# A nanobody at the surface of a PilZ domain

The nanobody studied here covers a patch of strands and loops on a PilZ domain-containing protein from Planococcus. The strands offer aliphatic and acidic side chains, while the adjoining loops present an arginine, a tyrosine and a histidine.

Target sequence: MSDNRREFFRVSFVRAITGKVGLSEKEEVLVDISSLSAGGLVFEAYLDFALYEQVICSFELLGEPFQLEGKIIRKVAKEHNFEYAVQFNAGQRSVSKLFQQLNTYQIRKRKSVLND

Starting nanobody sequence: EVQLVESGGRLVRTGGSLRLSCAASGFTFSDYTMGWFRQAPGKEREVVAAIIIENDTTWHADSVKGRFTISRDNAKNTVYLQMNSLKPEDTAVYYCAAGSGVILYRSNVDYWGQGTQVTVSS

A model of the two together, with the target as the first chain:
Amino acid sequence: MSDNRREFFRVSFVRAITGKVGLSEKEEVLVDISSLSAGGLVFEAYLDFALYEQVICSFELLGEPFQLEGKIIRKVAKEHNFEYAVQFNAGQRSVSKLFQQLNTYQIRKRKSVLND
Amino acid sequence: EVQLVESGGRLVRTGGSLRLSCAASGFTFSDYTMGWFRQAPGKEREVVAAIIIENDTTWHADSVKGRFTISRDNAKNTVYLQMNSLKPEDTAVYYCAAGSGVILYRSNVDYWGQGTQVTVSS
């Protein structure tokens, strides 16, 4: 979707950050998050989630915890696991803080490869 | 310094069983996904099984599913591979591996053991 809010830049992690994704707080599994923006994330997992499933995504960025709801909008089967893209649901209060932390992360990354 | 020390590889007959062990030291065991890779002559090292130490989630390659079982003993910082119904095509050097990501790929392994030879005869 191309619109004036395309300012959601995406951070790609050299080493994936660990997060949790699940259909409920009780059924979360560990995942590798490879990229993150204020609008969504890409993760890999051993677990087979369904395309278009509503999920809860939990992770930390710069020591700050985040929990965001979203929908799986892309699913790719890989040799030993699955890769998924999640689009975050609109109107979540944490998104502005996430955007702020992503900006801070990107500034620190430019100063030092692989650090904060 | 990190060490992964494999043991238990030997010659066994087709249909036999074998248990491999990998003792780990030098890192916080619960922070890692550990696994077993194998490398047959002339082939690339391939992942056989993986276990997420934090929550005991396991994965096994289709070629060994139902025959091999990965497990762990947190008290001993040790990972095991129970190998049943062995076939000649299971002949390989088996390597213990540890990576700090959730998914264990050959390219993201942080630490390798020296390997232990498993040979399955007909």

All structures and outcomes below are computed predictions, plausible but unverified by experiment. Residues are numbered sequentially along each chain, without an antibody numbering scheme. Each variant is made from and compared with the incumbent, the best design so far, and its replacements carry forward only if it ranks higher.

## The central stretch of CDR3

Binder Leu104 hydrogen-bonds through its backbone to target Tyr46. What does Leu104Phe do?

Prediction: The variant ranks far lower than the starting design and has no reliable placement on the target. Phenylalanine could make the same backbone bond, so side-chain shape is the likelier problem.

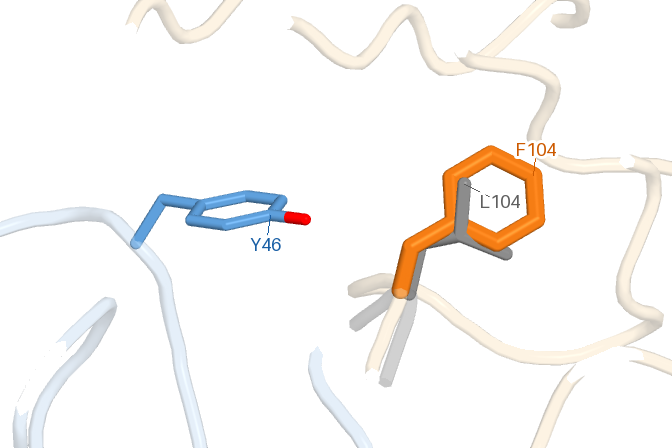
Leu104Phe overlaid on the incumbent's pose near target Tyr46, with the old side chain gray, the new one orange and the target blue. Here and below, any dashes link polar atoms that lie close in one sampled model; the text follows the consensus of the predictions, so the two can differ.

Binder Ser100 hydrogen-bonds to target Arg15. Its neighbour Val102 rests on target Leu30, Val31 and Asp32, and binder Ile103 lies against target Glu44, Ala45, Tyr46 and Asn81. How do Ser100Asp, Val102Gly and Ile103Gln fare together?

Prediction: They underperform badly in silico, leaving the binding geometry uncertain. Lost hydrophobic packing is a plausible cause, though no single replacement can be blamed.

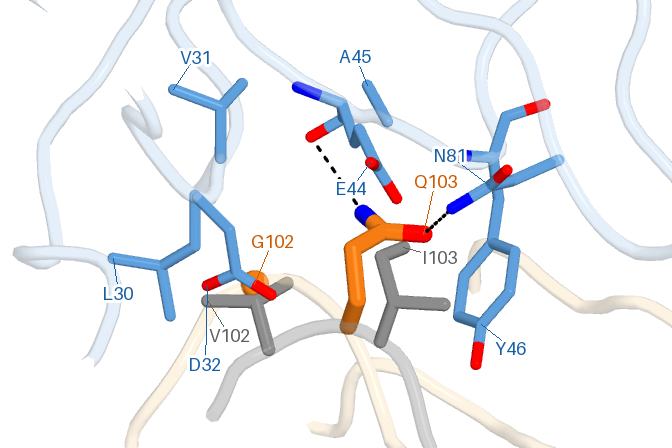
Ile103Gln and Val102Gly among target Leu30, Val31, Asp32 and Tyr46.

Binder Tyr105 hydrogen-bonds to target Glu44, Lys78 and Asn81. What follows from Tyr105Trp?

Prediction: It ranks lower, and the complex cannot be modelled with confidence. The larger ring lacks tyrosine's hydroxyl and probably suits this polar patch less well.

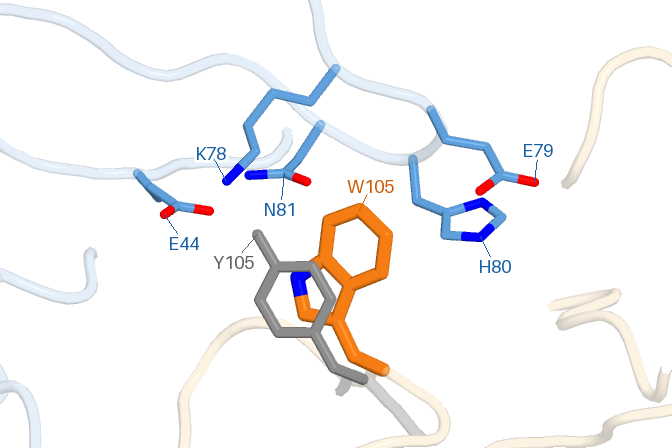
Tyr105Trp beside target Glu44, Lys78 and Asn81.

What about Tyr105Lys, which replaces the same hydrogen-bonding ring with a flexible amine?

Prediction: This variant ranks higher and becomes the incumbent. Lys105 forms a salt bridge with target Glu44, which appears to outweigh repulsion from nearby target Lys78.

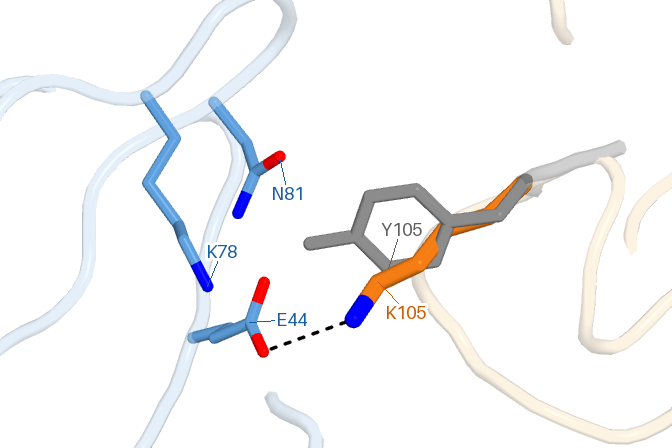
Tyr105Lys beside target Glu44, Lys78 and Asn81.

## Around target Arg15 and Leu30

In the incumbent, CDR2 Asn55 grazes target Leu30. Binder Ser100 now only brushes target Arg15, which forms a salt bridge with CDR3 Asp110. How does a variant with Asn55Arg, Ser100Lys and Asp110Leu compare?

Prediction: It ranks far lower, with no dependable pose. Removing the salt bridge while adding positive charge near Arg15 may be responsible, but the replacements are not separated here.

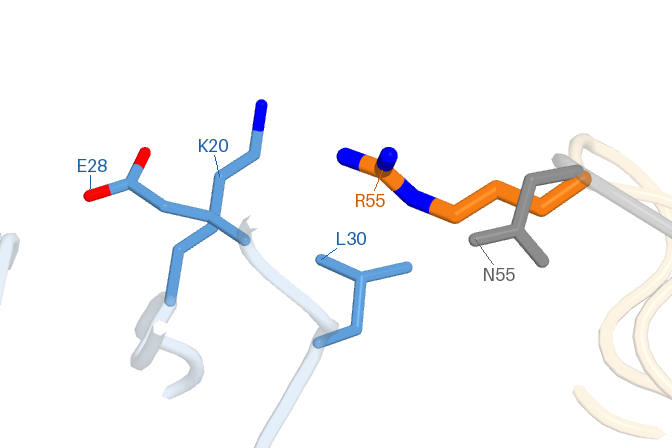
Asn55Arg overlaid on the incumbent's pose near target Lys20, Glu28 and Leu30.

Asn55Met, Ile103Phe and Asp110Arg alter, respectively, the light contact with target Leu30, the packing around target Tyr46 and the partner of target Arg15. What is their joint effect?

Prediction: The combination greatly underperforms in silico, and its position on the target is unresolved. Arg110 could repel Arg15, and Phe103 could crowd its site.

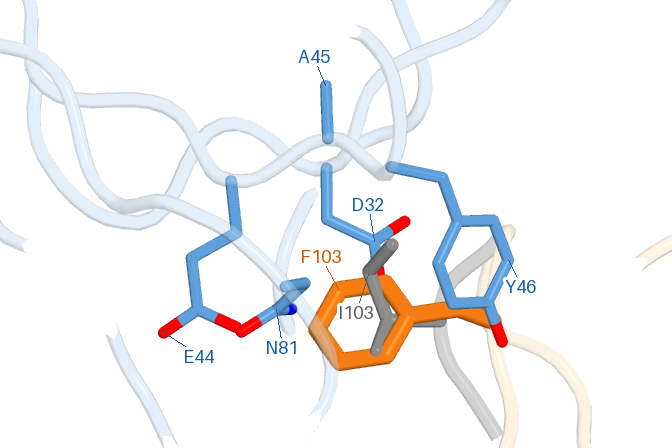
Ile103Phe among target Asp32, Glu44, Ala45, Tyr46 and Asn81.

What happens when Asp110Tyr alone replaces the salt-bridge partner of target Arg15?

Prediction: The design ranks much lower, and no convincing complex emerges. Tyrosine is uncharged, which suggests that the charge pair helps hold CDR3 in place.

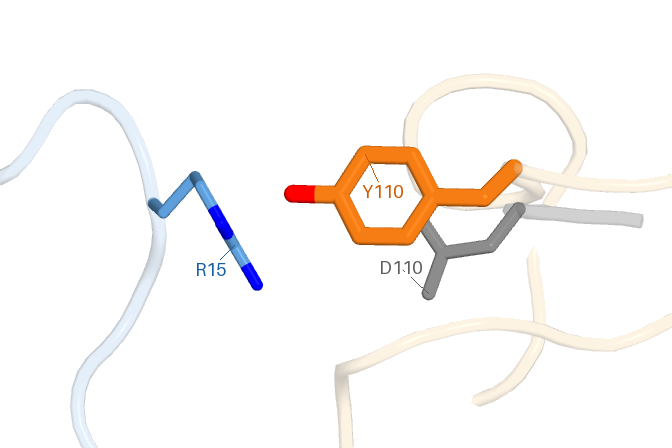
Asp110Tyr beside target Arg15.

Binder Val102 sits on the target strand from Leu30 to Asp32, with a backbone hydrogen bond to Asp32. How does the similarly sized replacement Val102Thr fare?

Prediction: It falls far below the incumbent and cannot be placed reliably. Threonine exchanges a methyl for a hydroxyl, which is probably costly to bury against this partly hydrophobic strand.

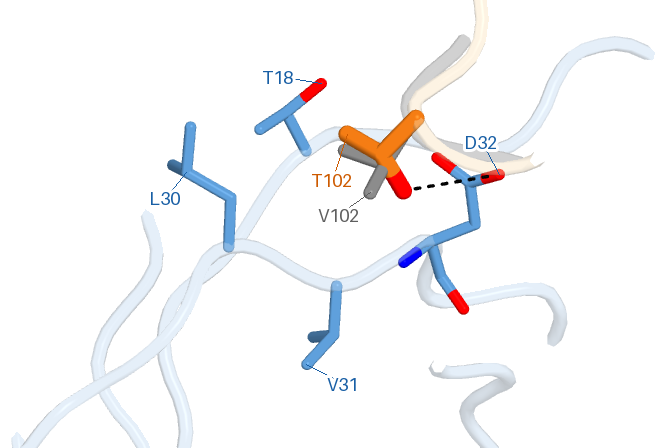
Val102Thr near target Thr18, Leu30, Val31 and Asp32.

Binder Asn55 makes only glancing contact with target Leu30. What does Asn55Met do by itself?

Prediction: The ranking is essentially unchanged, so Asn55 stays. Methionine settles against Leu30 without evident benefit, and the earlier loss with Asn55Met therefore more likely came from Ile103Phe, Asp110Arg or both.

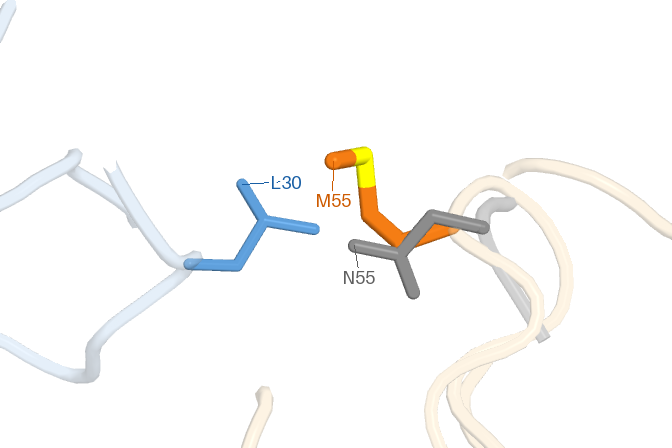
Asn55Met beside target Leu30.

## Around target Tyr46 and His80

Binder Ile103 packs beside target Tyr46 and hydrogen-bonds through its backbone to target Asp32. Where does Ile103Pro rank?

Prediction: Far lower, with an uncertain binding geometry. Proline lacks a backbone NH and restricts the chain, so it may disturb both hydrogen bonding and fit.

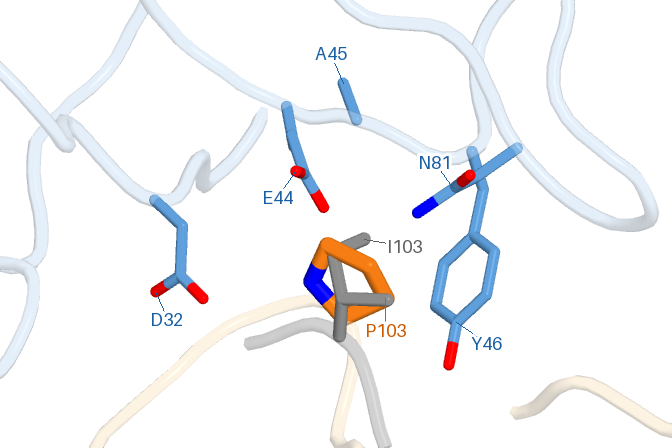
Ile103Pro among target Asp32, Glu44, Ala45, Tyr46 and Asn81.

In CDR2, Trp59 leans on target Tyr46 and His80 and hydrogen-bonds to the His80 backbone. What is the effect of Trp59His?

Prediction: The variant outperforms the incumbent in silico, so His59 joins Lys105 in the design. Histidine keeps the same contacts, which leaves the gain unexplained, although a smaller polar side chain may fit more easily.

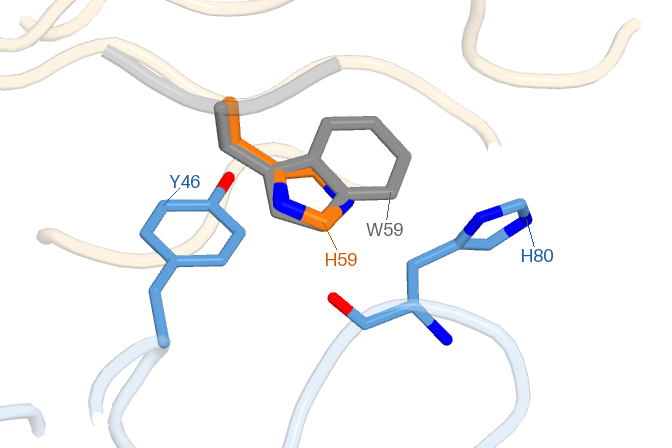
Trp59His beside target Tyr46 and His80.

The side chain of binder Ile103 nestles against target Glu44, Ala45, Tyr46 and Asn81. How does Ile103Met compare?

Prediction: It ranks far lower. Methionine retains those partners and the backbone bond to target Asp32, so the contacts do not account for the drop. Isoleucine's branched, less flexible shape may matter.

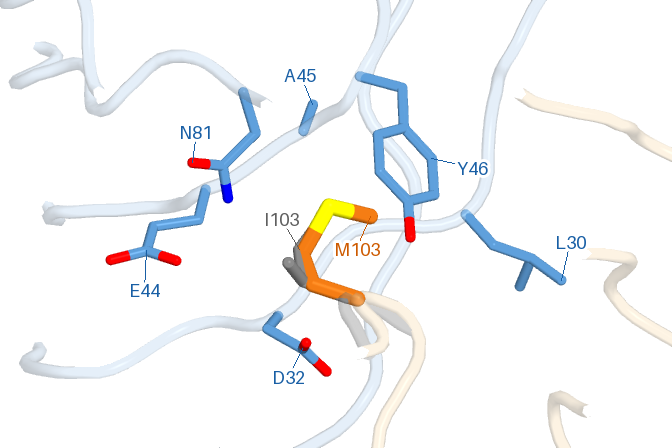
Ile103Met among target Leu30, Asp32, Glu44, Ala45, Tyr46 and Asn81.

Binder His59 and Ile103 both lie against target Tyr46, to which binder Leu104 makes its backbone bond. What do His59Met, Ile103His and Leu104Ile do together?

Prediction: In silico they underperform by a wide margin, without a trustworthy pose. Earlier results make the loss of Ile103 a likely contributor, but the other replacements may add to it.

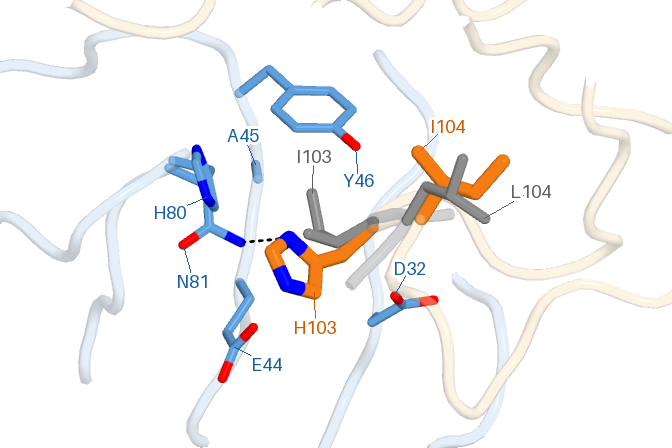
Ile103His and Leu104Ile near target Asp32, Glu44, Tyr46 and His80.

The target residues touching binder Ile103 include the acids Asp32 and Glu44. What comes of Ile103Lys?

Prediction: This variant ranks much lower, and its placement is doubtful. Any charge attraction apparently fails to make up for losing a compact hydrophobic side chain.

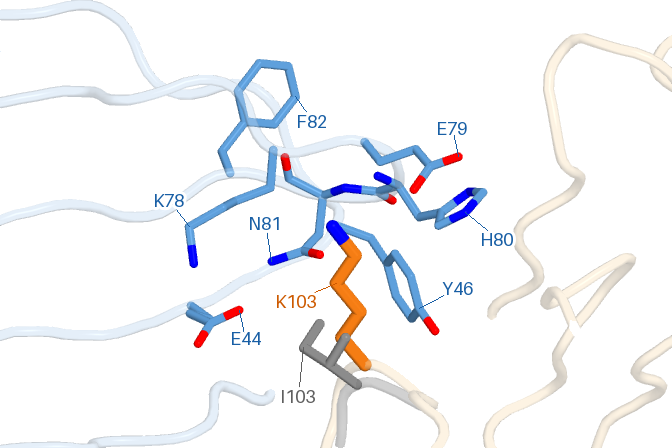
Ile103Lys overlaid on the incumbent's pose near target Glu44, Tyr46 and Lys78 through Phe82.

## CDR3 and the loops on either side

Binder His59 contacts target Tyr46 and His80. In CDR3, Gly99 has no consistent partner and Gly101 skims target Asp32. How do His59Gln, Gly99Ser and Gly101Arg fare together?

Prediction: The variant ranks higher, and all three replacements carry forward. Gln59 preserves histidine's contacts, and Ser99 lightly touches target Arg15. Arg101 lies along target Arg15 and Ala16, hydrogen-bonding to the Ala16 backbone and to target Thr18. This wider footprint may offset the like charges of the arginines, although the gain cannot be assigned to any one replacement.

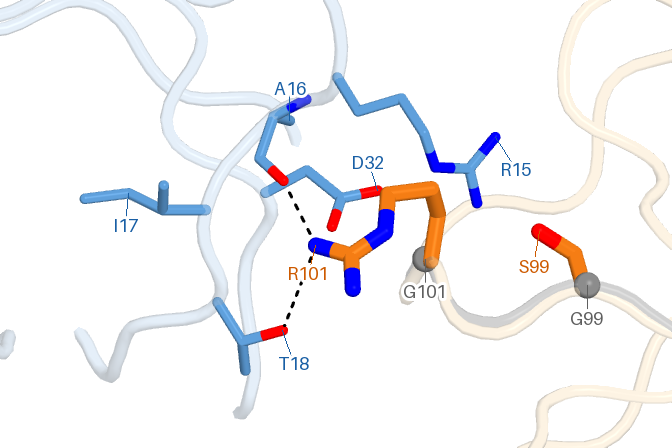
Gly101Arg and Gly99Ser near target Arg15, Ala16, Ile17, Thr18 and Asp32.

Binder Ile103 still rests on target Glu44, Ala45, Tyr46 and Asn81. What does Ile103Tyr do in this setting?

Prediction: It underperforms heavily in silico, yielding no well-defined complex. As with the other replacements here, the site seems to prefer the particular shape of isoleucine.

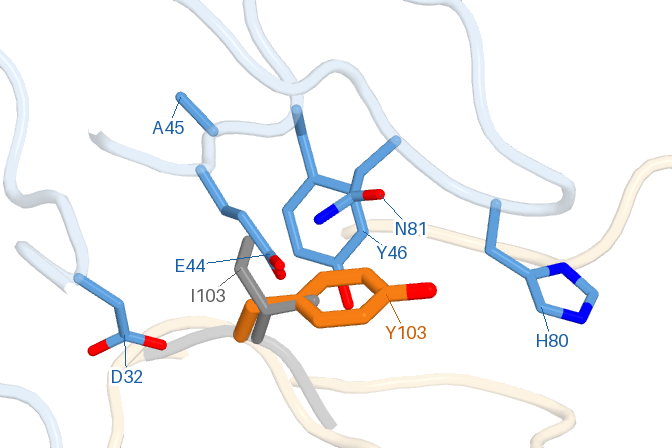
Ile103Tyr among target Asp32, Glu44, Ala45, Tyr46, His80 and Asn81.

In this incumbent, binder Ser100 hydrogen-bonds to target Arg15. Where does Ser100Tyr rank?

Prediction: It lands far lower, with no reliable pose. Tyrosine carries its hydroxyl on a bulky ring, probably too far out to reproduce serine's bond.

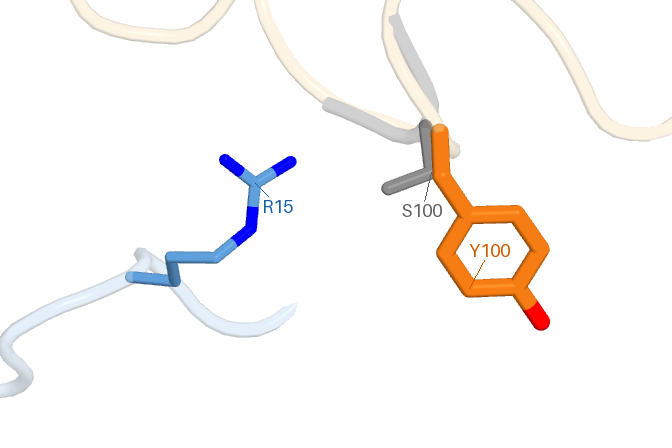
Ser100Tyr overlaid on the incumbent's pose beside target Arg15.

## The whole interface

The best design carries Trp59Gln, Gly99Ser, Gly101Arg and Tyr105Lys relative to the start. It ranks far higher than the starting nanobody, and its interface is predicted with moderate confidence.

Final nanobody sequence: EVQLVESGGRLVRTGGSLRLSCAASGFTFSDYTMGWFRQAPGKEREVVAAIIIENDTTQHADSVKGRFTISRDNAKNTVYLQMNSLKPEDTAVYYCAASSRVILKRSNVDYWGQGTQVTVSS

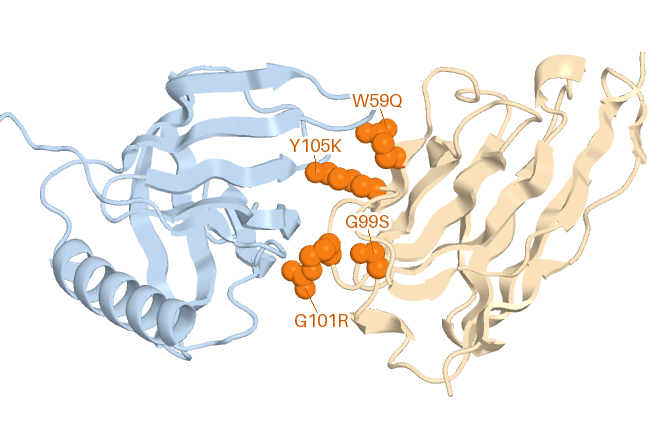
The final complex, with the target pale blue, the binder pale orange and the side chains that differ from the start as orange spheres.

The predictions favor a binder with a compact aliphatic centre in CDR3. Val102 and Ile103 pack against the target and make backbone bonds to its Asp32, while the backbone of Leu104 bonds to target Tyr46 and His80. Around that centre they favor complementary charges, with binder Lys105 facing target Glu44 and binder Asp110 facing target Arg15.

At binder position 59, histidine or glutamine can touch target Tyr46 and bond to the backbone of target His80. A small polar serine suits binder position 100, and Arg101 extends the interface to target Ala16 and Thr18, though it is supported only in combination with Gln59 and Ser99. Binder position 55 accepts asparagine or methionine about equally.

On the binder, the predictions disfavor bulky rings at 100 and 104, tryptophan at 105, a polar group at 102 and loss of the acid at 110. They also disfavor every tested departure from Ile103, even to another hydrophobic residue.